# Mutational analysis of a nanobody against a Bacteroidales CRISPR-associated protein

The target is a CRISPR-associated protein from Bacteroidales, or possibly one domain of it. The site considered here spans strands, helices and adjoining loops, with both charged and nonpolar side chains.

Target sequence: MPDNHMFINLSNHPSSKWTESQIKAAEQYGEIVDMQFPNVDPAGDTTYIDDLANEYAQKVNYITNGTPSVVHIMGEMTLTFAIIIKLQKMNFNCVCSTTERIVEDLDNGEKKVLFNFVKFRNYAKM

Starting nanobody (VHH, 114 residues): QVQLVETGGGLVQPGGSLRLSCTASGFGLHKLVYTWYRQAPGKQRELVAVIISKYDLANYTDSVRGRFTISRDNTKNMVYLQMNSLKPEDTAVYYCNVEPMFSWGQGTQVTVSS

Structure prediction before any mutation:
């Protein structure tokens, strides 16, 4: 039954900061559960990234507990890729947000840049 | 700003019980995920139990399922880990963590030995 589906937001952009359109798009997948993307030590090696990715993939698995779920993930690129690989092996669908860059010219010749949510897009599957 | 304090650790004999507490301050419990982790000397930190406080939905790693129970008291901003039938393999520093505002406490030592 799709009534108990979850939308796991693993990012540093909590759903409390999302526009209404982004909230509604996420809720079509399921109930939103925010998880903060960790700070990644820039000095960490590949083993450090793999260990951290295992931790976070396992956390998603335990939080969802067999409930059909989609995982929204955006963050530091090497950890993001490592987590996606592990989650896809666990049969989770992973998505990211897409945005439209909007440039507004201001009175003094300056430009204002806005990023508006467009949709969730699937990460490529292996 | 979130502050987490773990308490309730100690020395116990195999087969004994302990109740760990995690006191959270500076926020409400809505949309929060509480996690207990543990780390034994020379080993990586491992997830023990998780609860999604909005739904009171709990899950456990296989090694503690049936022996440990995670629960919460929203009125006191507290999360508990009831540990029964303790084994020497459960010896570790136990940590509480909270989402979405990622935060670590200092941990509480649990030692199971005869």
């Amino acid at each position: 039954m799709p009534d108990n589906h979850m939308f796991i937001n693993l990012s540093n952009h909590p759903s409390s900061k999302w526009t209404e359109s982004q909230i509604k798009a996420a809720e079509q997948y399921g109930e939103i559960v925010d998880m903060q993307f960790p700070n990644v030590d820039p000095a960490g090696d590949t083993t450090y990234i793999d260990d951290l990715a295992n931790e976070y993939a396992q956390k998603v698995n335990y939080i969802t507990n067999g409930t059909p779920s989609v995982v929204h993930i955006m963050g530091e690129m090497t950890l993001t890729f490592a987590i996606i690989i592990k989650l896809q092996k666990m049969n989770f669908n992973c998505v990211c947000s897409t945005t439209e860059r909007i440039v507004e010219d201001l009175d003094n010749g300056e430009k204002k840049v806005l990023f508006n949510f467009v949709k969730f897009r699937n990460y490529a599957k292996m | 700003q979130v502050q987490l304090v773990e308490t309730g650790g100690g020395l116990v004999q195999p087969g004994g019980s302990l109740r760990l507490s995690c006191t959270a301050s500076g926020f409400g419990l809505h949309k929060l995920v509480y996690t207990w982790y543990r780390q034994a000397p020379g080993k990586q930190r491992e997830l023990v139990a998780v609860i999604i406080s909005k739904y009171d939905l709990a899950n456990y790693t296989d090694s503690v399922r049936g022996r440990f129970t995670i629960s919460r008291d929203n009125t006191k901003n507290m999360v508990y880990l009831q540990m029964n039938s303790l084994k020497p393999e459960d010896t570790a520093v136990y940590y509480c963590n909270v989402e979405p505002m990622f935060s670590w406490g200092q941990g509480t030592q649990v030692t199971v030995s005869s």

All structures and binding effects described here are computed predictions, not experimental observations. Numbering is sequential along each chain and follows no antibody scheme. Each round mutates the binder and compares it with the parent sequence, the best design up to that point.

## Round 1: N59M

The starting design has no reliable pose on the target, so N59 in CDR2 has no assignable contacts. Methionine here has a negative predicted effect. The pose remains uncertain and offers no structural explanation.

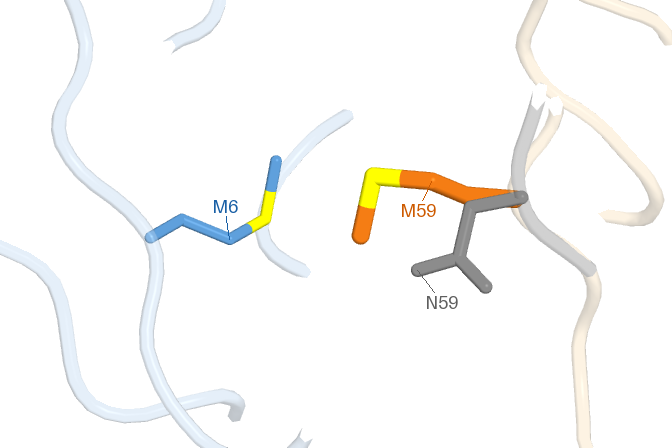
N59M near target M6, with the old binder overlaid on the new pose; close-ups show old side chains in gray, new ones in orange and target residues in blue. Here and below, any dashes link polar atoms that lie close in one sampled model; the discussion ignores those that don't recur across predictions.

## Round 2: I52D

I52D puts a charge in place of a nonpolar CDR2 residue with no defined partners. The predicted effect is negative, and the binder still lacks a settled position.

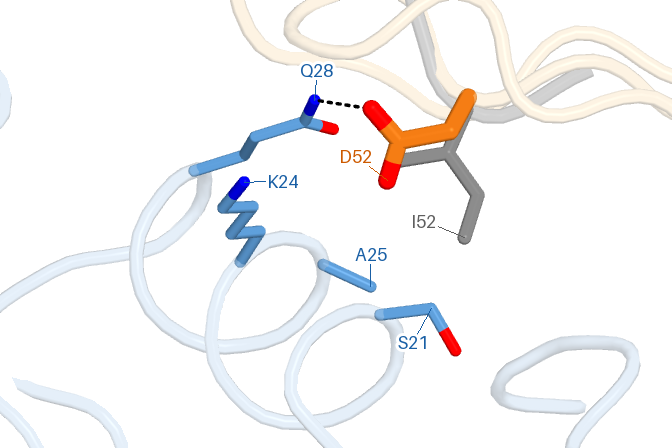
I52D with target S21, K24, A25 and Q28, the old binder overlaid on the new pose.

## Round 3: P100V

P100V removes the backbone-constraining ring of a CDR3 proline whose contacts are likewise undefined. Its predicted effect is negative. Without a dependable pose, the cause stays open.

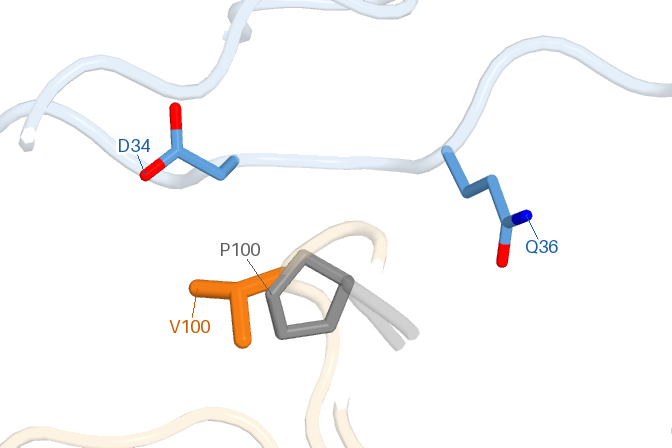
P100V beside target D34 and Q36.

## Round 4: L32S

L32 in CDR1, also without assignable contacts, becomes a small, polar serine. The predicted effect is positive, and L32S enters the parent sequence. The binder now adopts a defined pose, although S32 makes no consistent target contact in it. Removing leucine's bulk may let CDR1 approach the target.

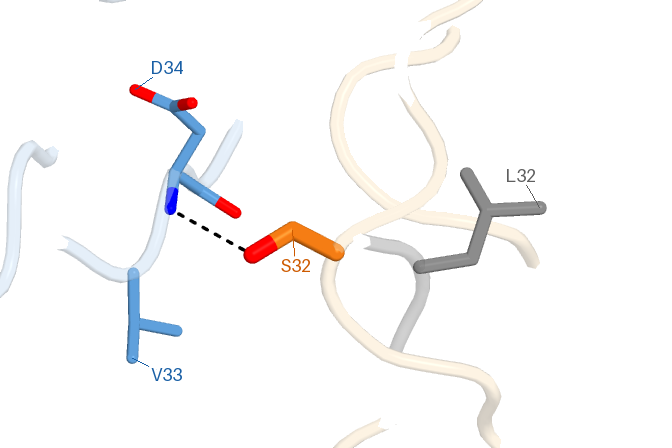
L32S beside target V33 and D34.

## Round 5: E99I

E99I replaces a CDR3 glutamate that rests against target M35 and K59, forms a salt bridge with K59 and hydrogen-bonds to the target's Q36 backbone. The predicted effect is strongly negative. The pose becomes unreliable, probably because isoleucine can supply neither polar interaction.

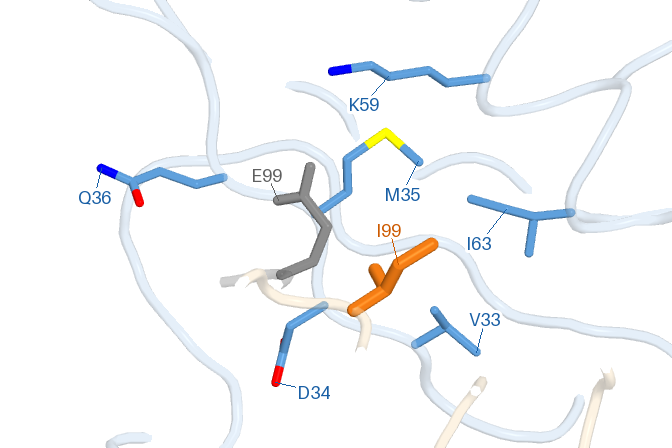
E99I among target V33, D34, M35, Q36, K59 and I63.

## Round 6: N59Q

N59Q lengthens a CDR2 amide that lies against target Y62 and N65 and hydrogen-bonds to the Y62 backbone. A negative effect is predicted. Glutamine bonds to N65 but leaves Y62, while binder I52 loses target M6. New packing of binder Y37 on target E55 and binder K54 on target E31 apparently fails to compensate.

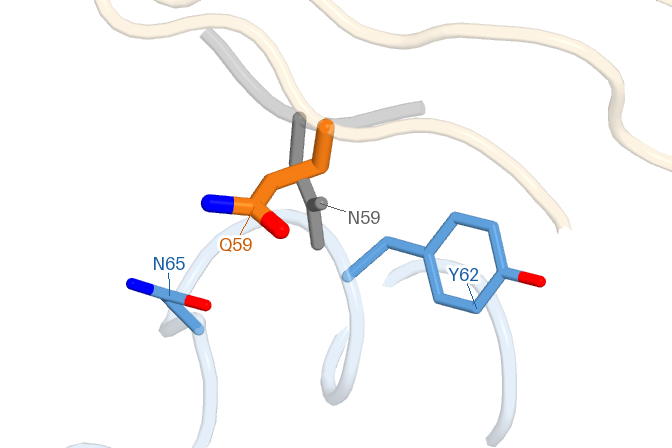
N59Q beside target Y62 and N65.

## Round 7: H30N/E99W

H30N/E99W alters a CDR1 histidine with no persistent contact and the glutamate that engages target M35, Q36 and K59. Together they have a strongly negative predicted effect, and the binder can no longer be placed reliably. Loss of the carboxylate is a plausible cause, but neither mutation is tested alone.

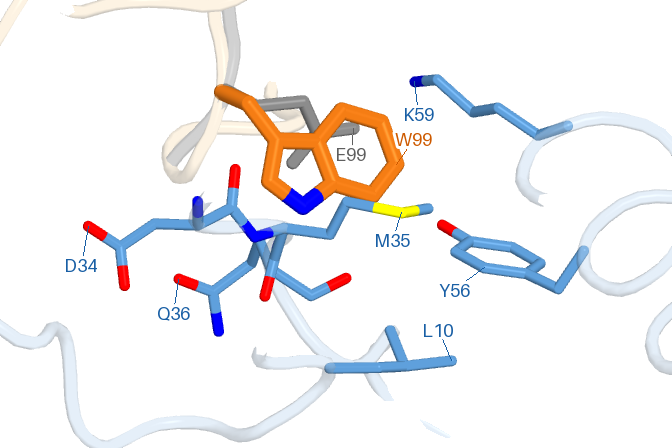
E99W overlaid on the earlier design's pose, with target L10, D34, M35, Q36, Y56 and K59.

## Round 8: I52V

I52V trims a carbon from a CDR2 side chain that contacts target M6 and I63. The predicted effect is positive, so the mutation is carried forward. Valine only grazes target V33 and I63, while binder K54 gains packing against target E31. The smaller residue may let the loop seat more comfortably.

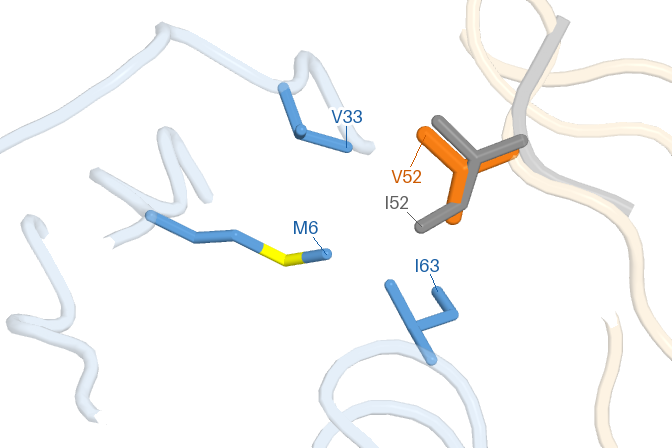
I52V with target M6, V33 and I63.

## Round 9: V52K/P100R

V52K/P100R introduces long cationic side chains where valine brushes target V33 and I63 and proline rests on target D34. The predicted effect is strongly negative, with no dependable pose remaining. Lysine may suit the nonpolar patch poorly, and arginine may disturb CDR3; this round cannot separate the two.

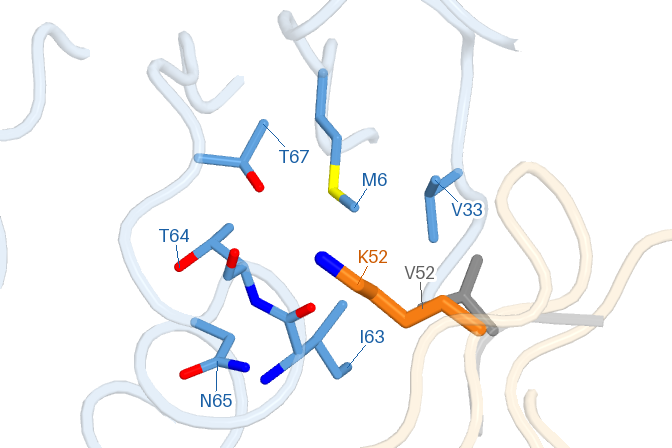
V52K overlaid on the earlier design's pose, with target M6, V33, I63, T64, N65 and T67.

## Round 10: L57R/F102N

L57R/F102N replaces a CDR2 leucine that skims target M6, I63 and T67 and a CDR3 phenylalanine lying against target Q36. The pair has a positive predicted effect and joins the parent sequence.

R57 hydrogen-bonds to T67 and the I63 backbone, N102 retains the Q36 contact, and framework Q44 now meets target D51. Hydrogen bonds from binder H30 and S32 to target D34, and from binder Y37 to target K59, drop out. Polar residues may fit these positions better, although neither mutation can be credited individually.

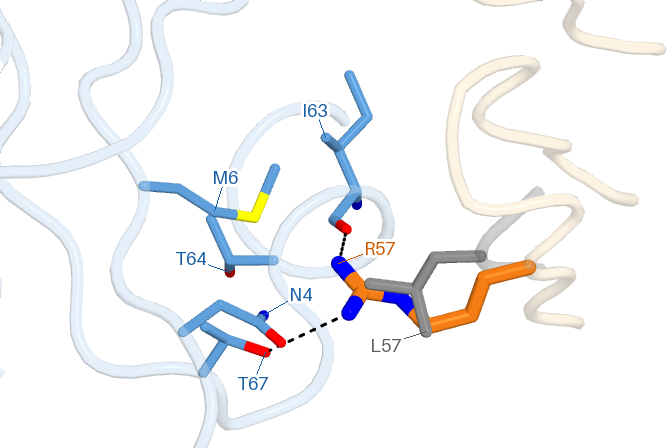
L57R with target N4, M6, I63, T64 and T67.

## Round 11: V33L

Binder V33 in CDR1, which contacts target I63, is enlarged to leucine. The predicted effect is negative. Leucine additionally reaches target V33 and M35, and binder S32 gains contacts with target V33 and D34. However, binder N59, N97 and E99 lose contacts with target N65, K59 and M35, respectively, suggesting that the added bulk shifts the surrounding interface.

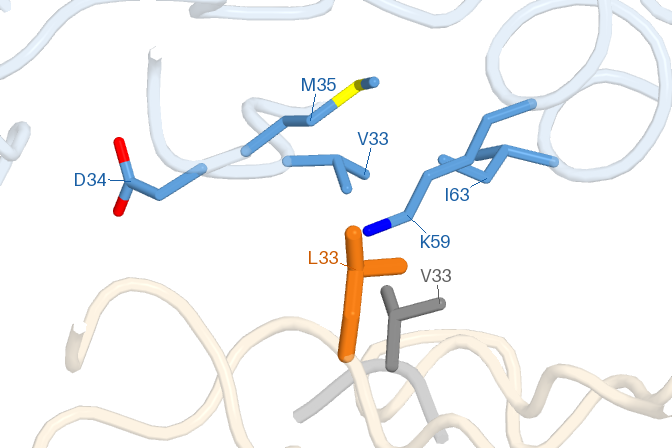
Binder V33L among target V33, D34, M35, K59 and I63.

## Round 12: E99P

E99P substitutes proline for the glutamate that touches target M35, bonds to the Q36 backbone and pairs with K59. A strongly negative effect is predicted. The pose is again uncertain, consistent with a need for the carboxylate, though proline may also distort CDR3.

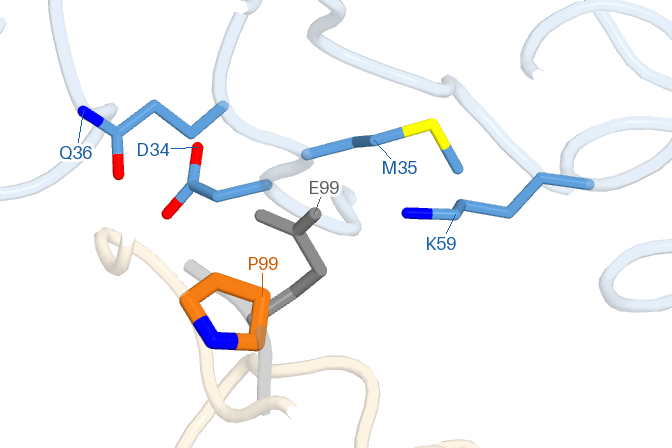
E99P with target D34, M35, Q36 and K59.

## Round 13: E99D

E99D shortens the same side chain, which engages target M35, Q36 and K59, by one methylene. The predicted effect is positive, and D99 passes into the parent sequence. Aspartate preserves the M35 contact, the Q36 backbone bond and the salt bridge, while binder T35 takes over the packing against K59. The shorter acid may allow a closer fit.

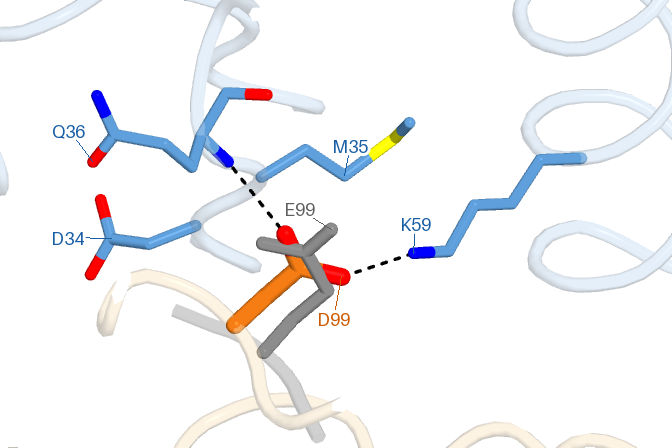
E99D with target D34, M35, Q36 and K59.

## Round 14: V50N/K54P

V50N/K54P changes CDR2, where valine sits against target Y62 and lysine contacts target E31 and hydrogen-bonds to the target's I32 backbone. Their combined predicted effect is strongly negative. No reliable pose emerges, which could reflect lost nonpolar packing, a loop reshaped by proline, or both.

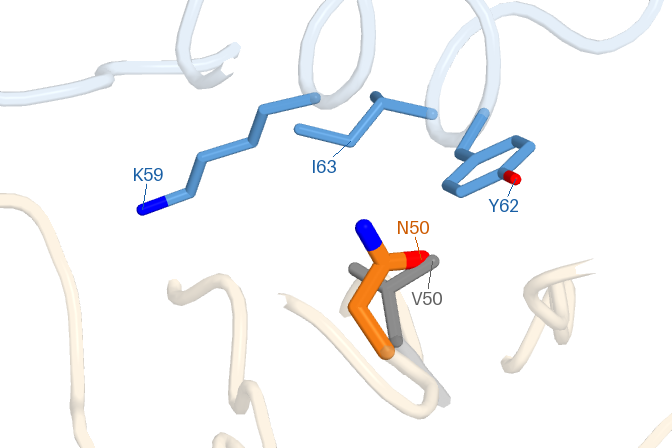
V50N beside target K59, Y62 and I63.

## Round 15: P100R

P100R, now on its own, replaces the proline resting on target P14 and D34. The predicted effect is strongly negative, and the binder loses its defined placement. Although D34 offers an opposite charge, proline's compact, rigid shape seems to matter more.

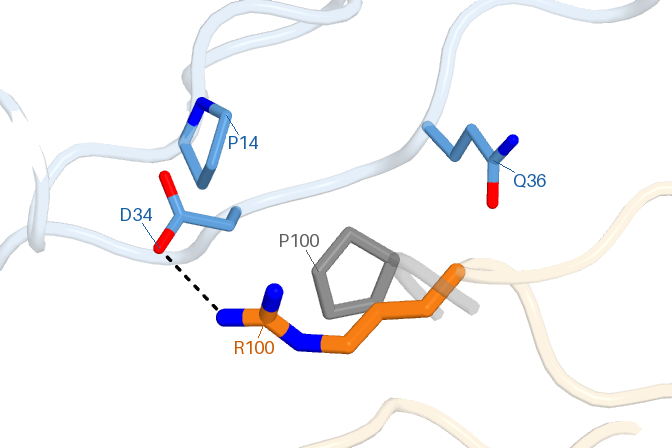
P100R with target P14, D34 and Q36.

## Round 16: D99N

D99N puts an amide in place of the acid that contacts target M35, the Q36 backbone and K59. This has a strongly negative predicted effect. Asparagine keeps M35, but the salt bridge becomes a hydrogen bond and its Q36 bond disappears. Binder T35 also leaves K59, while binder P100 gains a backbone bond to Q36. Since size hardly changes, charge is the likely requirement, in line with the other substitutions here.

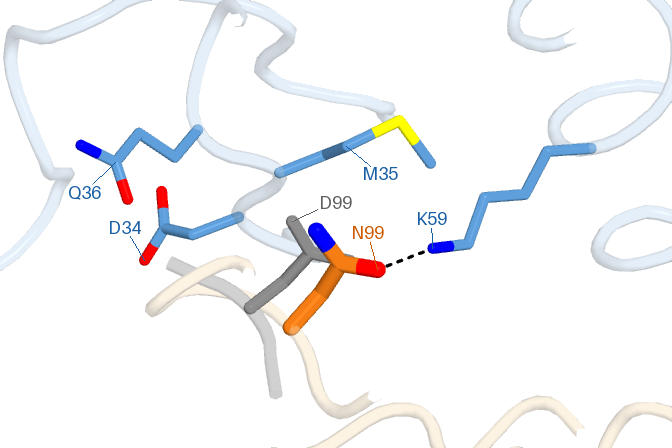
D99N with target D34, M35, Q36 and K59.

## Round 17: N102E

N102E places an acid at the CDR3 position lying against target Q36. The predicted effect is essentially neutral, and the parent sequence keeps N102. Glutamate finds no lasting partner, while binder Y37 gains a hydrogen bond to target K59. The contact made by position 102 appears to contribute little.

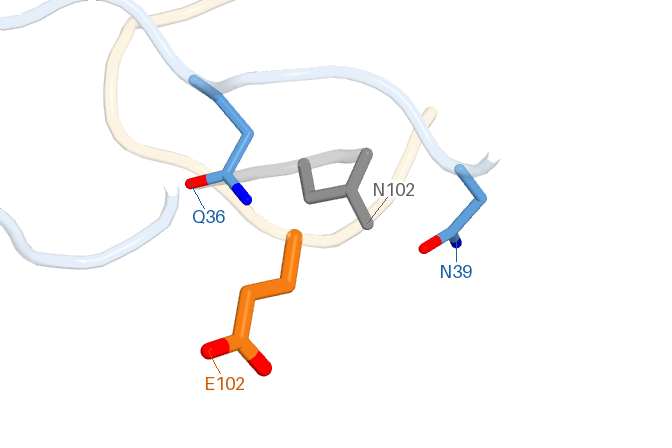
N102E near target Q36 and N39.

## Round 18: P100F

P100F exchanges the proline on target P14 and D34 for a large aromatic residue. The predicted effect is strongly negative. Phenylalanine keeps those partners and adds target M35 and Q36, including a backbone hydrogen bond to Q36. Yet binder T35, R57 and D99 lose contacts with target K59, I63 and M35, respectively, so local gains seem to come at the expense of the wider fit.

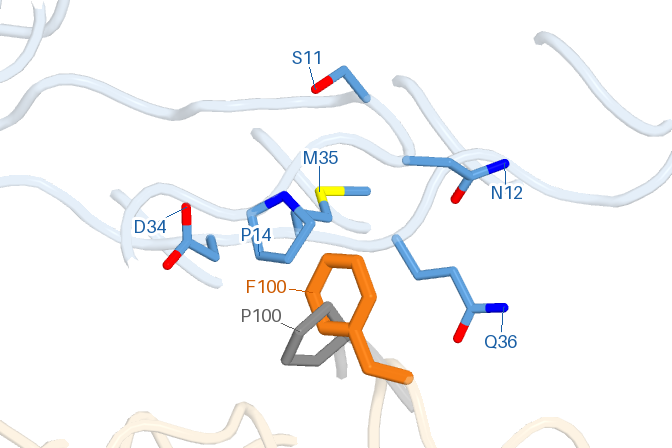
P100F among target S11, N12, P14, D34, M35 and Q36.

## Round 19: P100D

P100D brings a small acid to the same position against target P14 and D34. A strongly negative effect is predicted. Aspartate only brushes target Q36. Binder D99 gains a backbone bond to Q36 but leaves target M35, and framework Y37 and Q44 lose their packing on target E55 and D51. Repulsion from D34 may contribute, but loss of the proline ring is common to every substitution here.

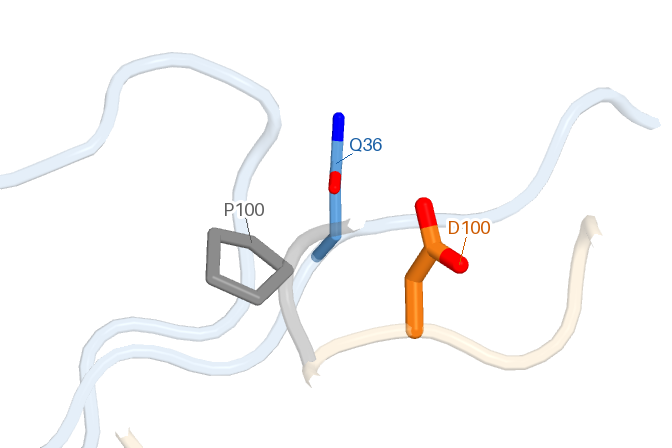
P100D near target Q36, with the old binder overlaid on the new pose.

## Final design and target preferences

The best design is L32S/I52V/L57R/E99D/F102N. Its predicted effect relative to the start is strongly positive, and its interface is modelled with confidence.

Final sequence: QVQLVETGGGLVQPGGSLRLSCTASGFGLHKSVYTWYRQAPGKQRELVAVIVSKYDRANYTDSVRGRFTISRDNTKNMVYLQMNSLKPEDTAVYYCNVDPMNSWGQGTQVTVSS

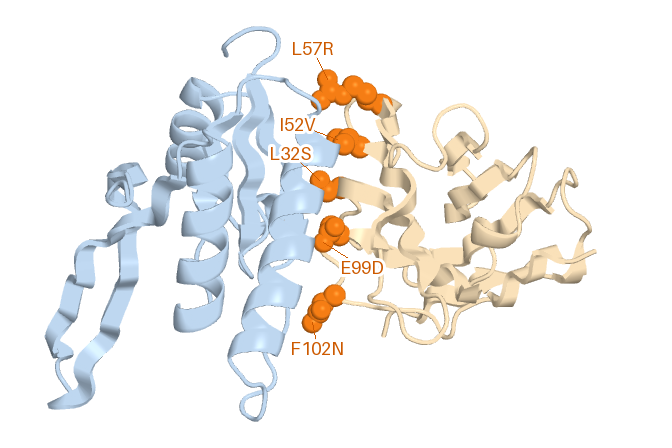
The final complex, with the target in pale blue, the binder in pale orange and side chains that differ from the start as orange spheres.

In CDR3, the predictions favor an acid at 99, preferably aspartate, to engage target K59 and the Q36 backbone, followed by proline at 100 against target P14 and D34. Position 102 accepts asparagine or glutamate. In CDR1, they favor the small residues S32 and V33, near target D34 and I63.

In CDR2, valine is preferred at 52, against target V33 and I63, and asparagine at 59, bonding to target Y62 and N65. R57 reaches the target's I63 backbone, though it is tested only together with N102. Other modelled contacts are not tested individually: binder L47 and V50 meet target Y62, binder K54 and Y55 meet target E31, and framework Y37, Q44 and R45 engage the target's acidic D51 and E55.

The predictions argue against removing the charge at 99, replacing P100, combining V50N with K54P, or enlarging binder residues 33 and 59, even when a larger side chain adds contacts of its own.